Mutating a minibinder against a CRISPR-associated protein

The binder covered a largely helical surface of a CRISPR-associated protein from the TACK group, where aromatic rings, prolines and a leucine lay among charged side chains. All structures and binding outcomes here were computed, and none was measured in an experiment.

Target sequence, possibly a single domain of the protein: MGYNMSEVWICFLGVTPQAIYNTIWAAVSKNMCKPVKFHFIASKEAIKHRSTIEKKVKAICQEFLNITPEIKFHIVDEQDLEEIFKAPREIARQEKEKGNNAVIDVTPGRKYMSIASLLAALDCNAEKILYLHLKDPSYQGKDYPLIPYPLQELRDLKNEFRR

Starting binder, 76 residues: DAEKKAIELLDKFIETGDDDYFIEAAKLLYKNGVITEEELDEVEINVDSIKSKEEVRRYIKNLRVFIKFEFDDDDD

Folding the sequences together gives this model.
Amino acid sequence: MGYNMSEVWICFLGVTPQAIYNTIWAAVSKNMCKPVKFHFIASKEAIKHRSTIEKKVKAICQEFLNITPEIKFHIVDEQDLEEIFKAPREIARQEKEKGNNAVIDVTPGRKYMSIASLLAALDCNAEKILYLHLKDPSYQGKDYPLIPYPLQELRDLKNEFRR
Amino acid sequence: DAEKKAIELLDKFIETGDDDYFIEAAKLLYKNGVITEEELDEVEINVDSIKSKEEVRRYIKNLRVFIKFEFDDDDD
Repeated sequence: MGYNMSEVWICFLGVTPQAIYNTIWAAVSKNMCKPVKFHFIASKEAIKHRSTIEKKVKAICQEFLNITPEIKFHIVDEQDLEEIFKAPREIARQEKEKGNNAVIDVTPGRKYMSIASLLAALDCNAEKILYLHLKDPSYQGKDYPLIPYPLQELRDLKNEFRR
Repeated sequence: DAEKKAIELLDKFIETGDDDYFIEAAKLLYKNGVITEEELDEVEINVDSIKSKEEVRRYIKNLRVFIKFEFDDDDD
């Protein structure tokens, strides 16, 4: 039995499904990561986008990685800050115990969700901490290839902090 | 159909490097209401800004994903 390290994507769902799948789209198409499993942490309102997110993420992974990804949705109460801060940390801890590498995306969700994600990433020493900076907010709601590349900046914040 | 033709044109653009195939594919998407006129301009800008053949190929794969999703209303 060889070493089998897989990349696992963890992020919150926000109200704009493009913010979730555009970051995945950018990271995968630029060959920055090859995630095989996705954990999406969602309120009951955000889970309404489940079908759109599943279809897009599957299409992206099939086109660029030739895999069908495993996708899990975790329902949380967005009013319960303790649950919000615990959820990404616990998911990342469990995946790290399985020997998987966590890729944590801080792009989607409200400010406190991004903070919770960053803290979870630091706590588990995540392999990557991703942020897709959209320099012109008028492109919110557009799919990744329809946004001019100079207006989209995919950053790995872990590399930024090490410099 | 329009989806199949657009994908064929994009594949020919990758194979030959002939911009006419890309322009024809983009116009087909516009005429079928898949992208707006503004989006057509942005797609052209993205292709023009890419300097390596591998990066162009990756961008075209992004367009293929977008096209397949926009035309795929029977599988949903």

In the starting model, binder helix 3 ran along the target segment from Tyr139 to Tyr149. Helix 4 covered target Trp25, Phe64 and Pro145 and formed salt bridges with target Glu63. Each mutant was built on and compared with the baseline, meaning the best design up to that point.

1. The E38L, E42Q mutant looked like a wash in the prediction. On helix 3, Leu38 gave up a glancing contact with target Tyr139, while Gln42 stayed against target Pro148 but lost the glutamate's hydrogen bond to Tyr139. Binder Arg58 picked up a hydrogen bond to target Asn31, which may have compensated. The starting design remained the baseline.

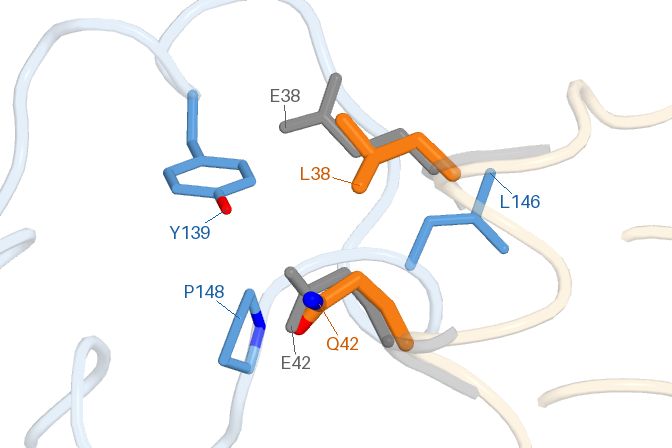
E38L and E42Q near target Tyr139, Leu146 and Pro148, with old side chains gray, new ones orange and target residues blue. These views use one predicted model apiece and draw its polar contacts as dashes; the text counts only contacts that most of the models share.

2. With N46D and N62Y, predicted binding moved downward. Binder Asn46, on helix 3, had hydrogen-bonded to the backbone of target Pro145, Ile147 and Tyr149. Asn62, on helix 4, had hydrogen-bonded to target Trp25 amid Phe64, Tyr144 and Pro145. The mutant could not be placed reliably on the target, so crowding by tyrosine and a poorly accommodated aspartate charge were only possibilities.

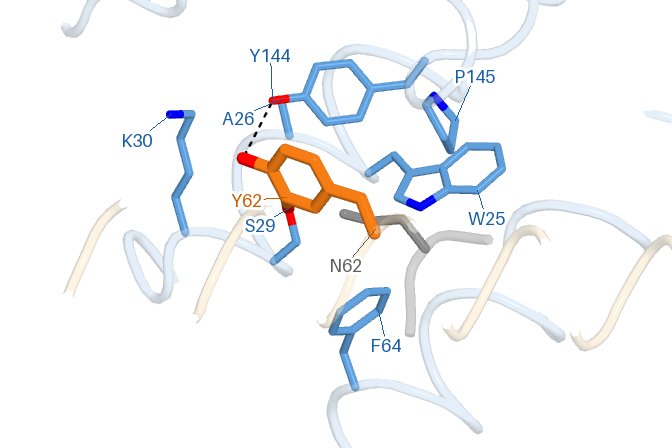
N62Y among target Trp25, Ser29, Phe64, Tyr144 and Pro145.

3. N62S outperformed the baseline by a wide computed margin and was carried forward. Serine preserved the hydrogen bond to target Trp25 and still rested against Trp25 and Pro145, while letting go of Phe64 and Tyr144. Binder Glu39, Glu42 and Arg58 gained contacts with target Lys142, Tyr139 and the Val28 backbone, respectively. The smaller polar side chain may have let both helices seat more comfortably.

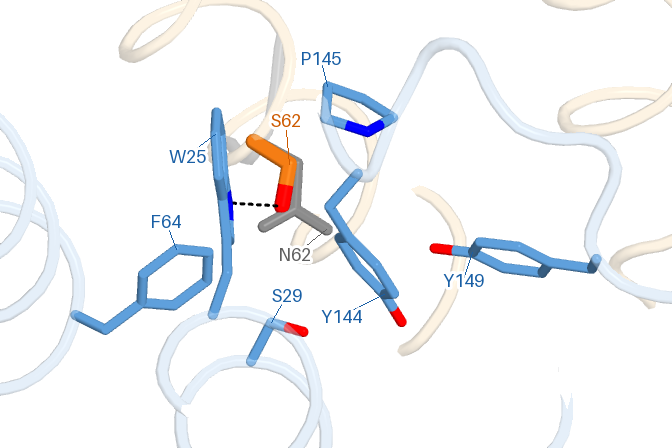
N62S among target Trp25, Phe64, Tyr144 and Pro145.

4. F69Q was classed by the model as affinity-enhancing and joined the baseline. Phe69, toward the end of helix 4, had lain against target Lys55 and Lys56, whereas glutamine lay against Lys56 and Ala59. A flexible polar side chain plausibly suited this charged patch better than an aromatic ring, although no new hydrogen bond appeared.

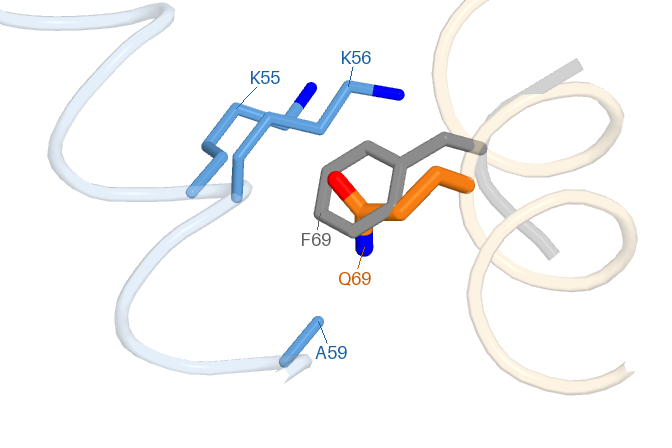
F69Q beside target Lys55, Lys56 and Ala59.

5. The E39D, E42D mutant was judged better in modelled binding and became the baseline. Asp39 retained the salt bridge to target Lys142 while shedding its packing against Lys142 and Leu146. Asp42 retained the hydrogen bond to target Tyr139 and the packing against Tyr139 and Pro148. Shorter acids may have held the same polar partners at less cost in flexibility, but neither mutation was tested alone.

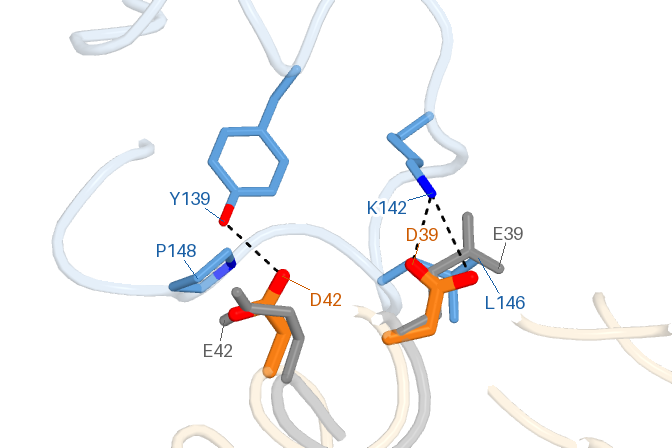
E39D and E42D facing target Tyr139, Lys142, Leu146 and Pro148.

6. The N46W, S62Y mutant looked like a long step backward in the prediction. No trustworthy arrangement of the complex emerged. Large rings had replaced the small polar groups that met the target backbone and Trp25, so steric crowding seemed likely. Both mutants with tyrosine at binder position 62 had lost a defined pose, but both had also changed position 46.

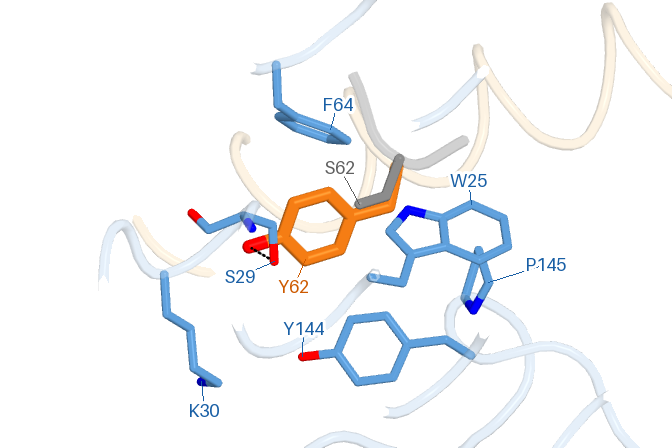
S62Y among target Trp25, Ser29, Phe64, Tyr144 and Pro145.

7. After N46I, predicted binding moved neither up nor down, and Asn46 stayed. Isoleucine could not make the asparagine's hydrogen bonds to the target backbone, yet it still leaned on target Pro148 and Tyr149. Binder Tyr59 also lost contact with Tyr149. The hydrogen bonds were apparently dispensable when a hydrophobic side chain maintained the local packing.

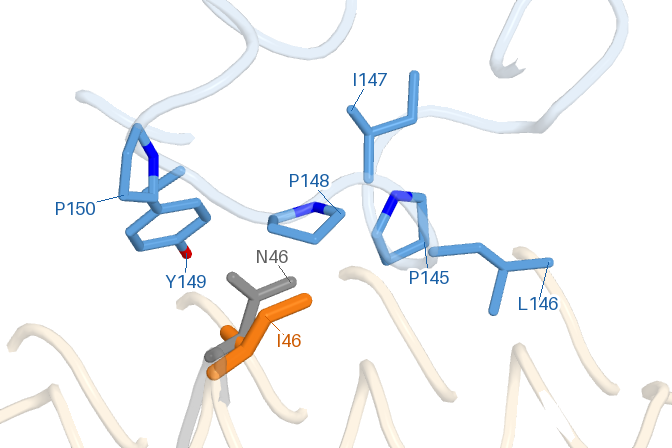
N46I against the target stretch from Pro145 to Pro150.

8. R58T matched the baseline in the calculation and was not adopted. Arg58, on helix 4, had hydrogen-bonded to the backbone of target Ser29 and touched Asn31; threonine simply rested on Ser29. Other contacts lapsed, including the salt bridge from binder Lys68 to target Glu63, and it was unclear why these losses cost so little.

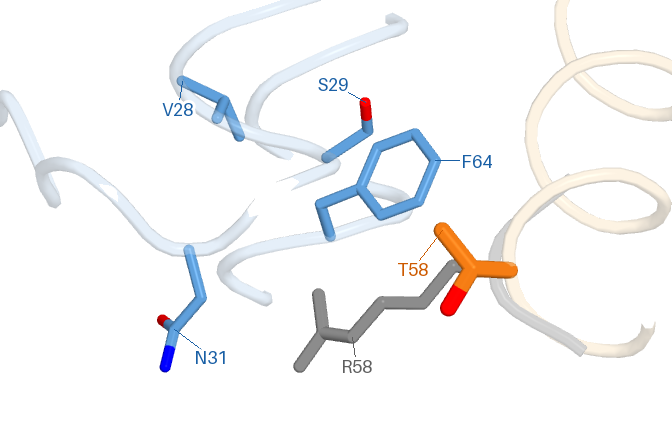
R58T near target Val28, Ser29, Asn31 and Phe64.

9. D18N fell in the affinity-neutral class by prediction, leaving the baseline unchanged. Neither aspartate nor asparagine at this binder loop position engaged the target persistently, so removing the charge had little to disturb.

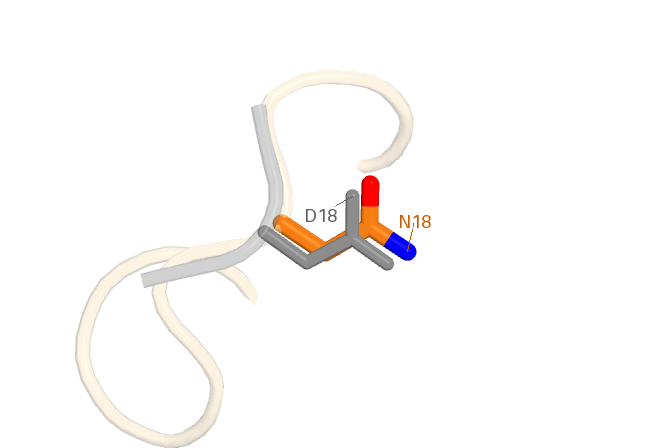
D18N, with no target residue near enough to draw.

10. The I7L mutant was judged equivalent in computed binding and was set aside. It exchanged one hydrophobic isomer for another in binder helix 1, where neither made lasting contact with the target.

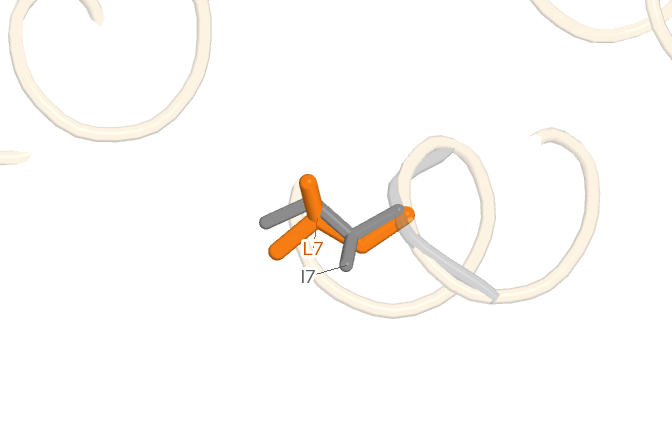
I7L, with no target residue within drawing range.

11. Honestly, D74A looked like a wash in the model too. This position at the end of binder helix 4 had no regular target partner as either aspartate or alanine, and Asp74 was retained.

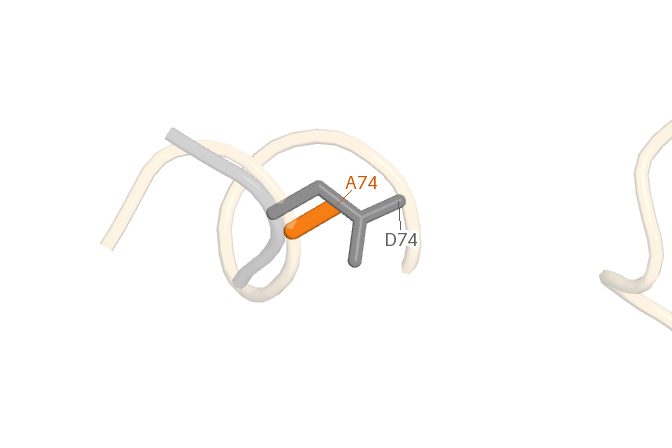
D74A, too far from the target for any of its residues to appear.

12. With E38V and D42Y, modelled binding declined. Binder position 38 stayed off the target, and Tyr42 reproduced the aspartate's hydrogen bond to target Tyr139 and its packing against Tyr139 and Pro148. The contacts therefore did not explain the loss. Removal of two negative charges, tyrosine's bulk or valine's low helix propensity could each have contributed.

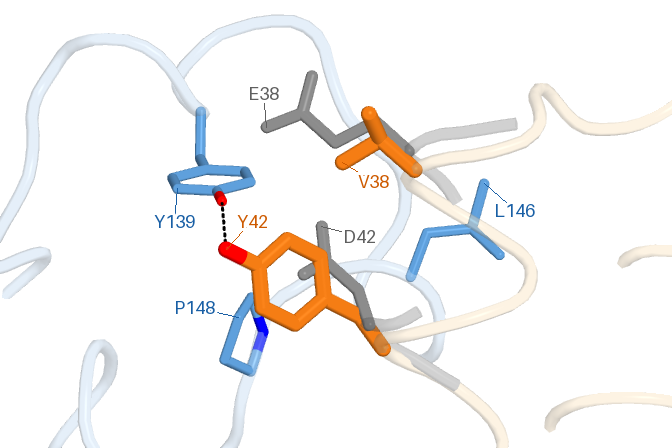
E38V and D42Y near target Tyr139, Leu146 and Pro148.

13. The D39R, R58Q pair fell far short of the baseline in predicted binding. Arg39 reached target Leu146 but put a positive charge beside Lys142, where there had been a salt bridge. Gln58 left target Ser29 and Asn31 for Phe64, and binder Ile45 newly met target Pro148. Since position 58 had tolerated threonine, the charge reversal was the likelier cause, though it was not isolated.

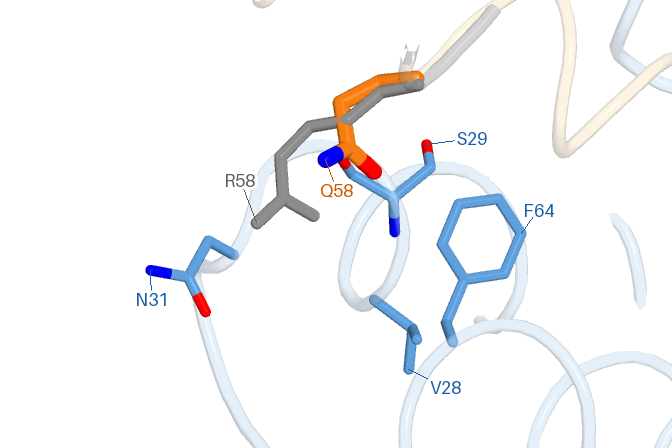
R58Q near target Val28, Ser29, Asn31 and Phe64.

14. D76E was classed as neutral for predicted affinity and was not kept. It lengthened the binder's C-terminal side chain without altering its charge, and neither acid settled against the target.

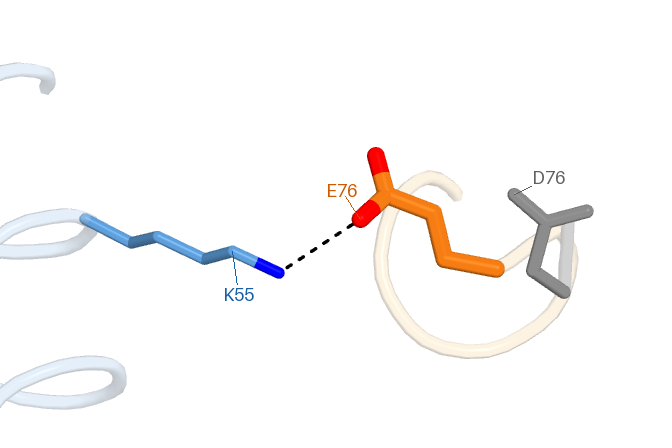
D76E with target Lys55.

15. The F66V mutant was judged worse in modelled binding. Phe66, on helix 4, had spanned target Trp25, Asp143 and Leu146, whereas valine reached Trp25 and Pro145. Binder Ile50, Leu63 and Gln69 also lost contacts, although Arg64 gained packing against target Glu63. The ring probably filled space that valine could not, helping to hold the surrounding interface in place.

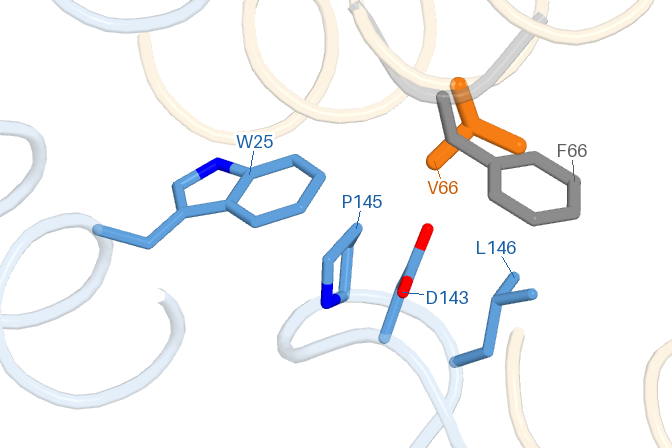
F66V facing target Trp25, Asp143, Pro145 and Leu146.

16. The I35L, L63I mutant looked like a step backward in the calculation. Binder residue 35, in a loop, still touched target Leu146, and residue 63, on helix 4, still touched target Pro145. Binder Ile45 gained target Pro148 while binder Val65 lost target Ile60. Altered branching may have shifted the helices, but the contacts offered no clear explanation and singled out neither mutation.

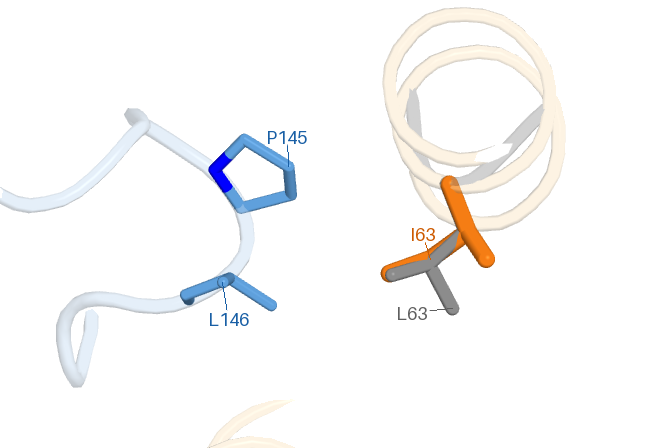
L63I beside target Pro145 and Leu146.

17. After N46P, predicted binding dropped steeply. Proline touched only target Pro148, losing both the backbone hydrogen bonds and the packing against Tyr149. Isoleucine had surrendered the same hydrogen bonds without evident penalty, so the likelier causes were the missing Tyr149 contact and distortion of helix 3 by proline, which lacks a backbone amide hydrogen.

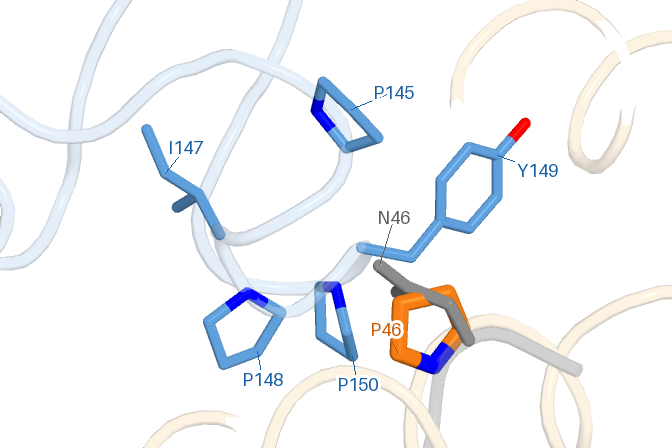
N46P against target Pro145, Ile147, Pro148, Tyr149 and Pro150.

18. I50N drew level with the baseline in the model and was not taken up. The isoleucine in this binder loop had rested on target Tyr149, which asparagine only grazed. That particular contact seemed to contribute little.

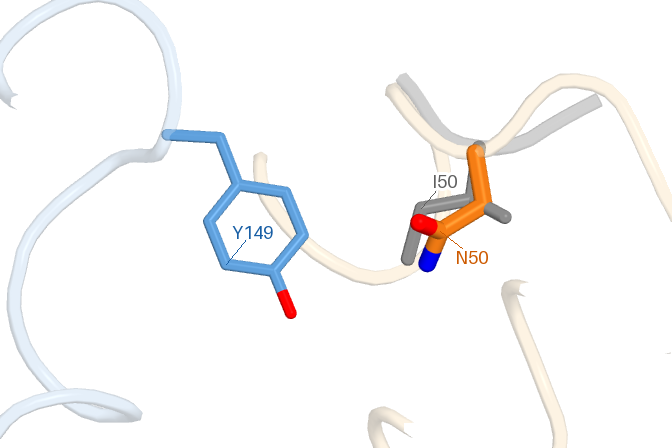
I50N beside target Tyr149.

19. The R64M, D73E mutant was predicted to be affinity-neutral, so the baseline stood. On helix 4, Met64 lost the arginine's salt bridge to target Glu63, and Glu73, like the aspartate before it, only brushed target Lys55. Binder Val65 also slipped off target Ile60. Binder Lys68 still paired with Glu63, which may have cushioned the change.

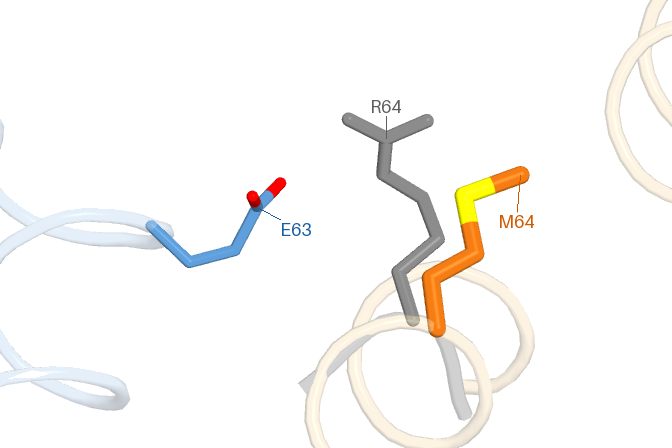
R64M beside target Glu63.

The best design overall was mutant 5, carrying E39D, E42D, N62S and F69Q. It was predicted to bind far better than the starting design, through a confidently modelled interface.

Final binder: DAEKKAIELLDKFIETGDDDYFIEAAKLLYKNGVITEEDLDDVEINVDSIKSKEEVRRYIKSLRVFIKQEFDDDDD

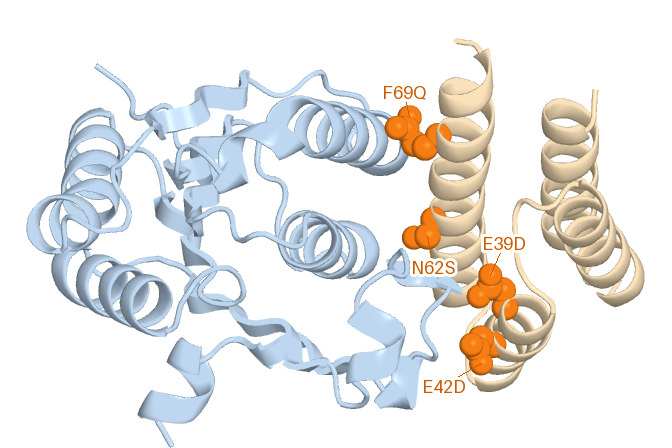
The final complex, with the target pale blue, the binder pale orange and the side chains changed by E39D, E42D, N62S and F69Q as orange spheres.

Taken together, the predictions favored a close fit of binder helix 4 over target Trp25 and Pro145. That meant a small hydrogen-bonding residue at binder position 62, where serine gave the largest gain, and a large hydrophobic one at 66, where phenylalanine beat valine. Binder Tyr59, Leu63 and Val65 completed this face, and at 69 glutamine was preferred to phenylalanine beside the target lysines. On helix 3, the models favored short acids at 39 and 42, facing target Lys142 and Tyr139, and a medium-sized residue at 46, either asparagine or isoleucine, that reached both Pro148 and Tyr149 of the target.

The predictions argued against proline at binder position 46 and against shrinking Phe66. On the less direct evidence of paired mutations, they also disfavored a positive charge at 39, tyrosine at 42 or 62, aspartate or tryptophan at 46, and the combined isomer swaps at 35 and 63. Single mutations away from the interface brought no predicted benefit.